The binder covers a surface formed by the N-terminal loop and C-terminal helix of NADH dehydrogenase [ubiquinone] 1 alpha subcomplex subunit 2, from Protostomia. It is a 112-residue nanobody, numbered sequentially rather than by an antibody scheme. All structures and outcomes here are computed, not measured, and real binding may differ.

Target: MAANAAKALRFGPRLKELRIHLCQKTPASQGVREFIETHYVPVKQSNPNFPILIRECSDIQPRVWARYEFGQESSSSLSNLSKDEVMKVVTQMATA

Starting nanobody: EVQLVESGGGLVQAGGSLRLSCVASGIDIEDNIMAWYRQPPGNERDWVATIVDDDTFYADSVKGRFTVSRDNAKNTLYLQMNSLEPEDTATYYCWDNDHNIWGQGTLVTVSS

This is the structural model for those sequences.
């Protein structure tokens, strides 16, 4: 099977800001932590001037927020998702 | 050298169907993150659909009517558009996320 190489996700034309909240330790955030370890650097390199805000807090349920043009916002739970499932959610929100 | 070329646009009556093609050259699109966007006349570019590996995602306005797919042997991304509505009128663009390449677009006009 091909390696699970880091993917370089480029943000779509409408996205203005991406925020990800997670907990350093809980199982609910395991996939999010692995996503950040694997994909953050390639994603940031593909979007060098784009604000990606990552916040770690105790006992927080992991979540991603996207802010788009004209004040539009959305968010999605990342609780208990695998690394690959987190990548898919982030990809959908970042390209929307 | 490296380009995406959309085709398949045209004039169609409401309720009709069209299939758009986006042919890639100079790159291999297999497993790339790719997307379709559209720009209605006089408006901003809107997201239509994204494909990641074998997974597909759609804007609410097109769910159930549009299907994105790819044919790796032909190095082509497709957008099957069914039950077309006048609000679907736009120039449709193909985007390869991995290489940050856009096509030039293909115009779809849906008449009443």
């Amino acid at each position: 099977m091909a390696a699970n190489a880091a993917k370089a996700l480029r943000f779509g034309p409408r996205l203005k800001e991406l925020r990800i909240h997670l907990c350093q330790k809980t199982p609910a955030s395991q996939g999010v932590r692995e996503f950040i370890e694997t994909h953050y650097v390639p994603v940031k390199q593909s979007n060098p001037n784009f604000p990606i805000l990552i916040r770690e807090c105790s006992d927080i349920q992991p979540r991603v927020w996207a802010r788009y043009e004209f004040g539009q916002e959305s968010s999605s739970s990342l609780s208990n998702l695998s690394k690959d499932e987190v990548m898919k959610v982030v990809t959908q929100m970042a390209t929307a | 050298e490296v380009q995406l070329v959309e085709s398949g646009g045209g004039l169609v009556q409401a309720g009709g169907s069209l299939r758009l093609s986006c042919v890639a050259s100079g790159i291999d699109i297999e497993d790339n993150i790719m997307a379709w966007y559209r720009q209605p006349p006089g408006n901003e570019r809107d997201w239509v659909a994204t494909i990641v590996d074998d997974d597909t995602f759609y804007a609410d306005s097109v769910k159930g009517r549009f299907t994105v797919s790819r044919d790796n042997a032909k190095n082509t991304l497709y957008l099957q558009m069914n039950s077309l509505e006048p609000e679907d009128t736009a120039t449709y663009y193909c985007w390869d996320n991995d290489h940050n390449i856009w096509g030039q677009g293909t115009l779809v006009t849906v008449s009443s």

Each variant is built on and compared with the reference, the best design so far. Substitutions are always in the binder.

Variant N32D/D55T/N100D alters N32, which has no stable contact, D55, salt-bridged to target K88, and N100, which lies against target R10. It is predicted to enhance affinity and becomes the reference. T55 hydrogen-bonds to K88, D100 stays against R10 and D32 grazes target K7, while binder N97 leaves target L9. Extra negative charge may suit the basic loop, though no substitution is tested alone.

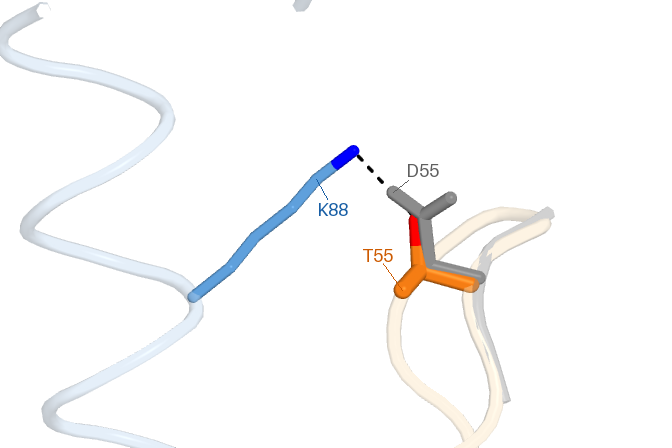
D55T beside target K88, with the old side chain gray, the new one orange and target residues blue. Only one of the repeated predictions is pictured each time, with dashes for its possible hydrogen bonds; the discussion ignores those that don't recur across predictions.

In D32N/V52L/D98N, the aspartates only brush the target loop, and V52 rests on target K88 and T91. The predicted interaction is favoured, and all three substitutions carry forward. L52 also reaches target M87, so a longer aliphatic side chain may cover the helix better. Restored N32 has no stable contact, N98 skims R10, and T55 loses its hydrogen bond.

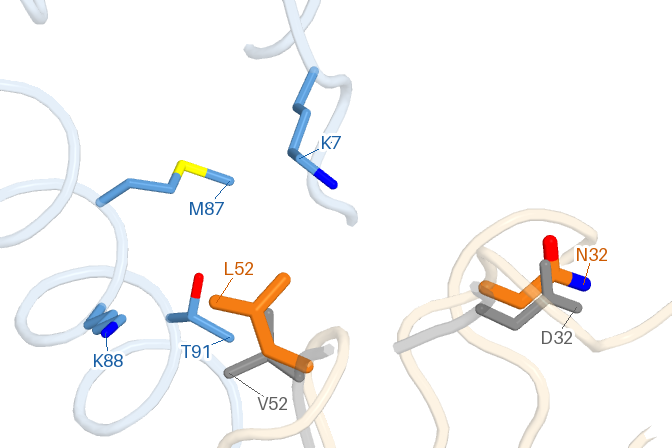
V52L and D32N with target K7, M87, K88 and T91.

F57L/N97G/N98F replaces F57, which lies on target K88 and Q92, N97, hydrogen-bonded to the target R10 backbone, and the lightly engaged N98. Against the reference, it likely loses heavily on binding. The model finds no reliable pose, perhaps because an aromatic contact and a polar anchor disappear together.

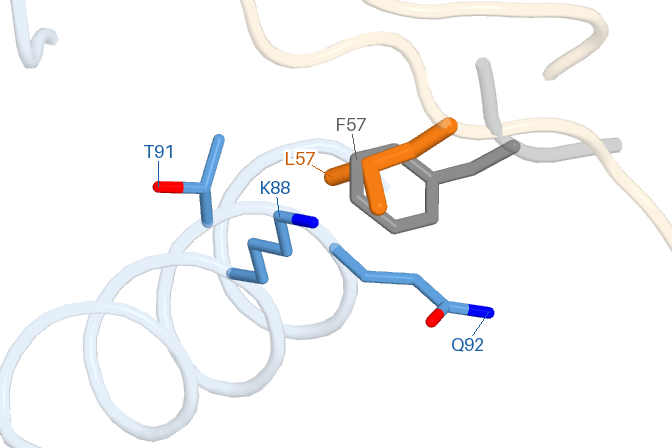
F57L with target K88, T91 and Q92.

L52N/N97G/D100T changes the leucine on the target helix and two residues against target R10. It is expected to weaken affinity sharply. The binder has no convincing placement. Asparagine is probably a poor replacement for nonpolar packing, and glycine offers no side chain to hold the loop.

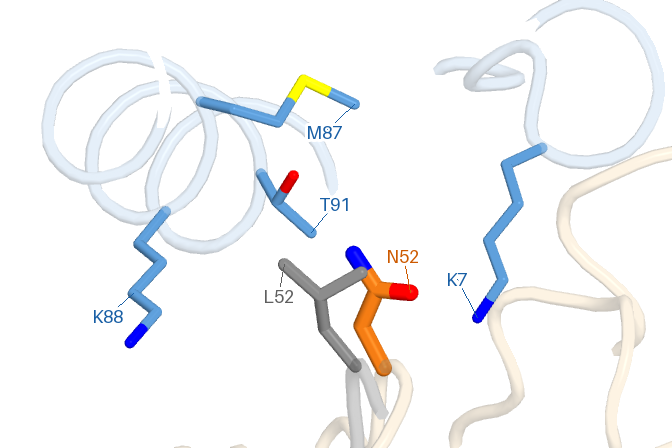
L52N with target K7, M87, K88 and T91.

D28T/D53E alters D28, which has no stable contact, and D53, salt-bridged to target K7. In silico, it should raise affinity, and it becomes the reference. Neither new residue holds a contact, but binder N98 and H99 now hydrogen-bond to the target backbone at K7 and N4, and T55 regains its bond to K88. Releasing K7 may let the target loop settle against CDR3.

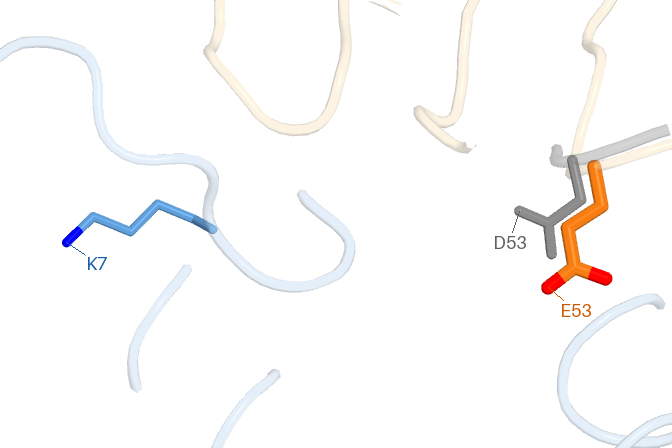
D53E near target K7.

T55Y/W95M/N97M replaces the threonine bonded to target K88, the tryptophan lying on target R10 and G12, and the asparagine bonded to the R10 backbone. Relative to the reference, it is predicted to make a far poorer binder. No dependable pose emerges. Methionine has neither a broad ring nor an amide, which may undo the grip on the loop.

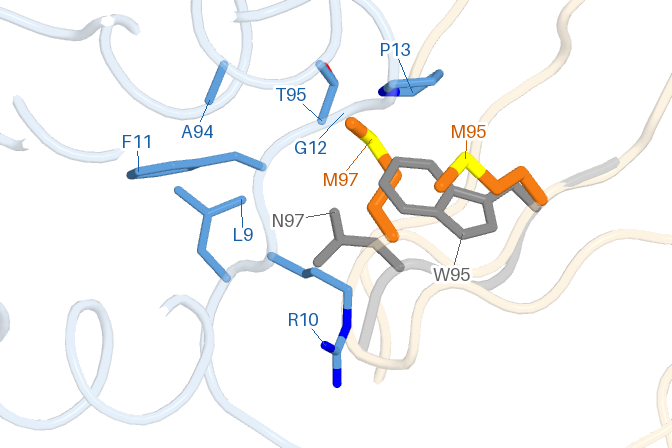
N97M and W95M, overlaid on the reference pose, with target L9 to P13, A94 and T95.

Variant W95F/N97G changes only the two residues lying along target R10 and G12. It is modelled as strongly affinity-lowering. Its placement is uncertain, which suggests that a smaller aromatic ring cannot hold this stretch when the asparagine is also gone.

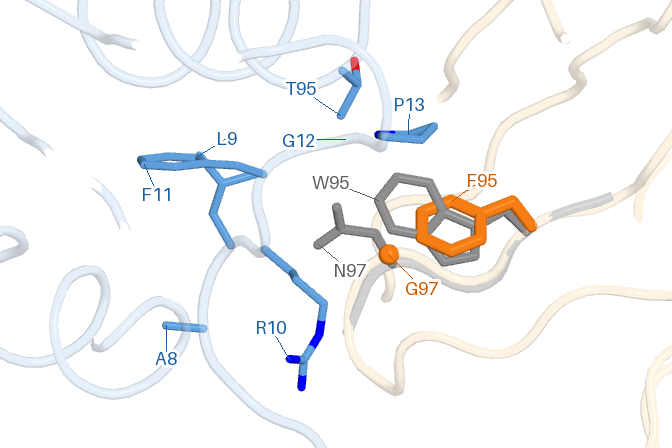
W95F and N97G, overlaid on the reference pose, with target A8 to P13 and T95.

In I33E/L52F, the original isoleucine touches target L9 and T91, and the leucine touches M87, K88 and T91. The predicted interaction is strongly disfavoured. The model cannot place the binder with confidence. A charge beside nonpolar L9 is plausibly costly, although the added ring could contribute.

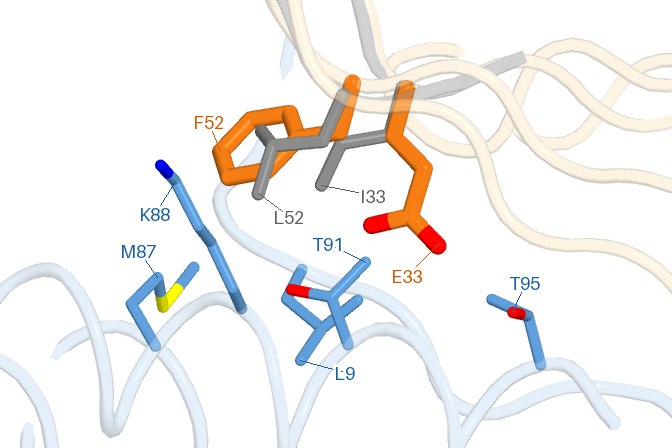
I33E and L52F, overlaid on the reference pose, with target L9, M87, K88, T91 and T95.

L52F/N98T/D100N alters the leucine on the helix, N98, bonded to the target K7 backbone, and D100, which in this reference forms a salt bridge with target R10. It likely loses to the reference on binding. F52 keeps the leucine's partners, but T98 disengages, N100 touches R10 without the salt bridge, and binder H99 lets go of target N4. The loop contacts therefore seem the likelier cause. Since a pose survives with F52, I33E becomes the main suspect in the previous variant.

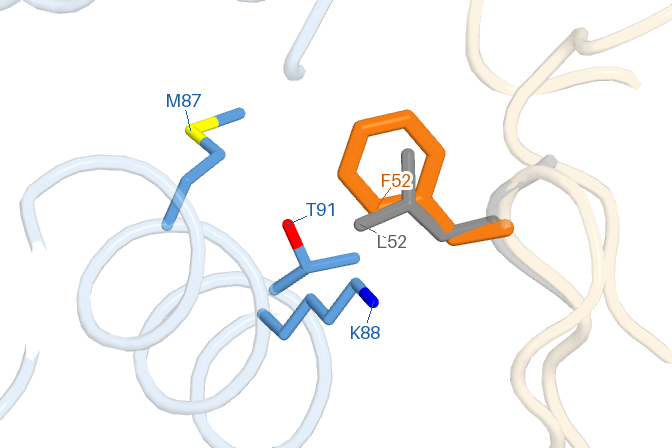
L52F with target M87, K88 and T91.

I33Y/T50A/N97H replaces the isoleucine between target L9 and T91, the threonine hydrogen-bonded to target T95, and the asparagine on R10. It is expected to weaken affinity greatly. No trustworthy pose results. Alanine lacks the hydroxyl, and the two rings may crowd the interface.

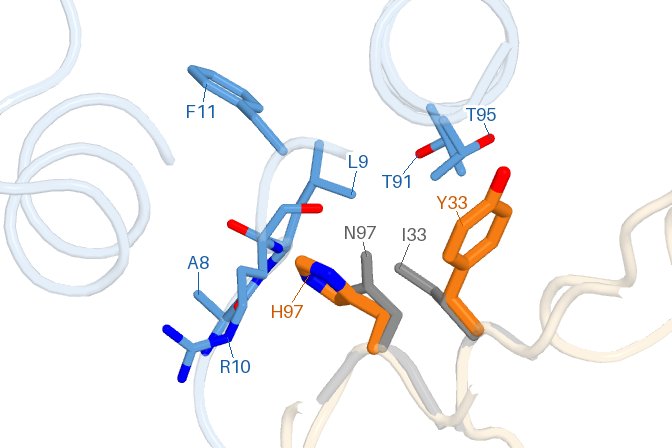
N97H and I33Y, overlaid on the reference pose, with target A8 to F11, T91 and T95.

N97R/D100E changes the residues that bind the backbone and the charged side chain of target R10. In silico, it should lower affinity substantially. The complex has no reliable arrangement. Glutamate keeps the negative charge, so suspicion falls more on a long, positive arginine beside R10, though the extra length at 100 may also matter.

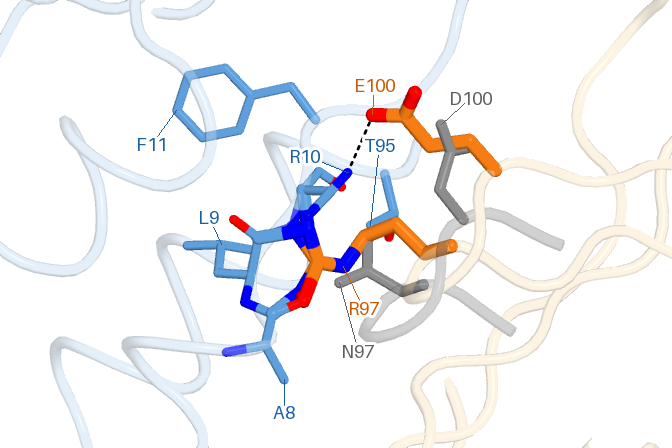
N97R and D100E with target A8 to F11 and T95.

W95L/N97D/D100N alters three residues gathered around target R10, with W95 also covering G12. It is predicted to make a much poorer binder than the reference. The pose shifts: L95 and N100 have no stable partners, while D97 forms a salt bridge with target R63 and hydrogen bonds to S76 and the S77 backbone. These new bonds apparently cannot replace the original hold on the loop.

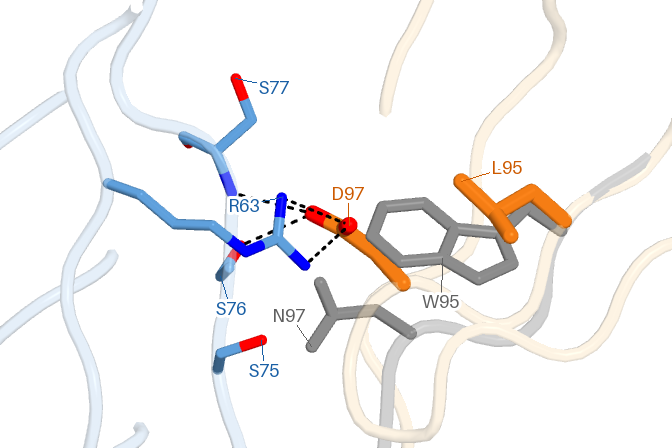
N97D and W95L with target R63 and S75 to S77, the old binder overlaid on the new pose.

Variant T50V/L52Y replaces the threonine bonded to target T95 and the leucine on M87, K88 and T91. It is modelled as strongly affinity-lowering. No clear pose is found. Valine has threonine's shape without its hydroxyl, which points to the lost hydrogen bond, but tyrosine may also fit the helix badly.

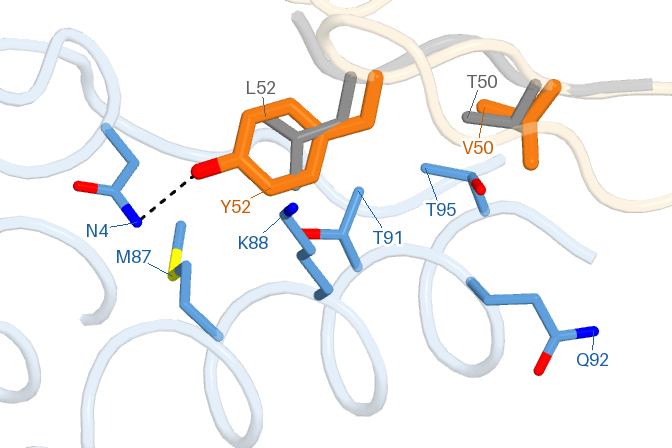
L52Y and T50V with target N4, M87, K88, T91, Q92 and T95.

In T50L/T55N/F57N, the original threonines hydrogen-bond to target T95 and K88, and the phenylalanine lies on K88 and Q92. The predicted interaction is heavily disfavoured. The binder's position is unresolved, possibly because both the hydroxyl at 50 and the ring at 57 are removed from the helix.

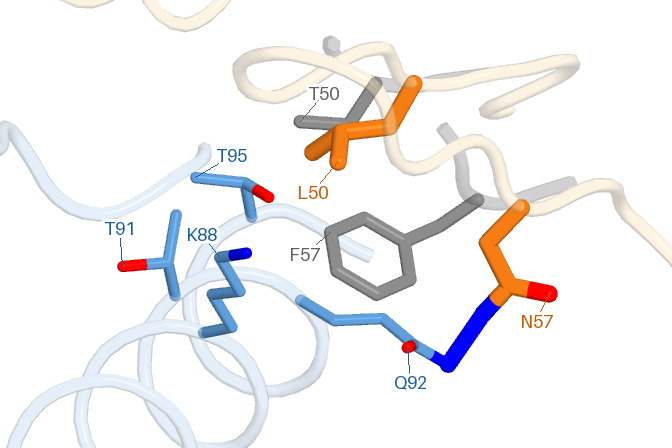
T50L and F57N with target K88, T91, Q92 and T95.

F57S/N97Y/D100E changes the ring on target K88 and Q92 and two partners of target R10. Against the reference, it likely loses by a wide margin on binding. The model gives no credible pose. Serine covers little of the helix and tyrosine may be too bulky for the loop, so both halves of the interface could suffer.

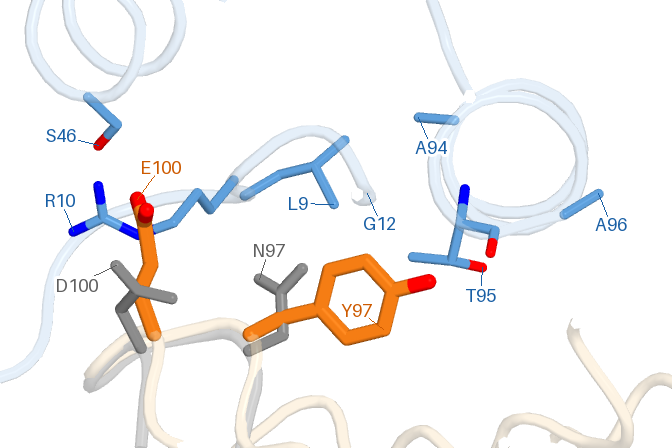
N97Y and D100E, overlaid on the reference pose, with target L9, R10, G12, S46 and A94 to A96.

T55Q/F57W replaces the threonine bonded to target K88 and the phenylalanine on K88 and Q92. It is expected to leave affinity about as it is, and the reference stands. W57 also reaches target T91, while Q55 touches K88 without a hydrogen bond and binder H99 loses its bond to target N4. Wider aromatic coverage may offset those losses.

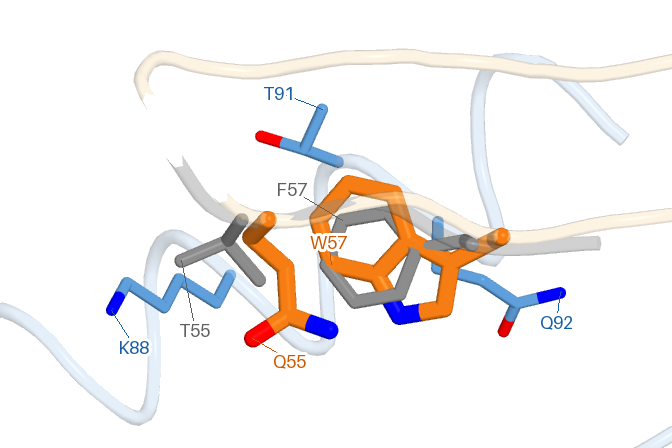
F57W and T55Q with target K88, T91 and Q92.

The best design overall carries D28T/V52L/D53E/D55T/D98N/N100D. It has a confidently modelled interface and is predicted to bind far better than the starting nanobody.

Final nanobody: EVQLVESGGGLVQAGGSLRLSCVASGITIEDNIMAWYRQPPGNERDWVATILEDTTFYADSVKGRFTVSRDNAKNTLYLQMNSLEPEDTATYYCWDNNHDIWGQGTLVTVSS

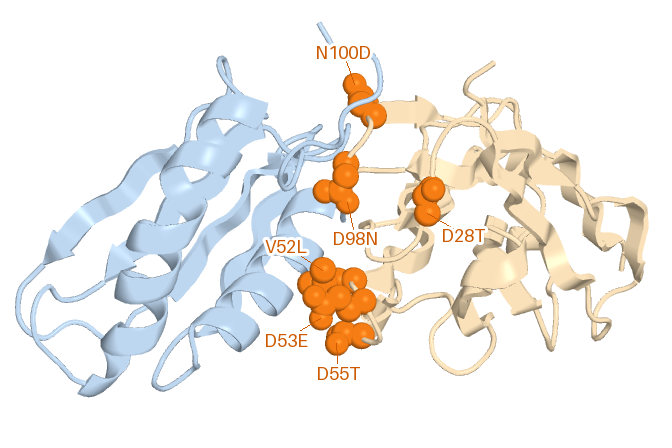
The final complex, with the target pale blue, the binder pale orange and side chains that differ from the start as orange spheres.

The predictions favour a binder that holds the target's loop and helix together, although grouped substitutions make each position's role an inference. On the loop, they favour binder W95 over R10 and G12, a small neutral amide at 97 for the R10 backbone, and aspartate at 100 for the R10 charge. Binder N98 and H99 add hydrogen bonds to the target backbone at K7 and N4, and nonpolar I33 spans target L9 and T91.

On the helix, they favour a hydroxyl at binder position 50 for target T95, leucine at 52 for M87, K88 and T91, threonine or possibly glutamine at 55 for K88, and an aromatic ring at 57 for K88 and Q92. The unchanged framework residues Y37, W47 and W102 cover target P13 and the C-terminus. Changes to avoid are replacing I33, T50, W95 or N97 and removing the ring at 57, since every variant that does so is predicted to bind far worse.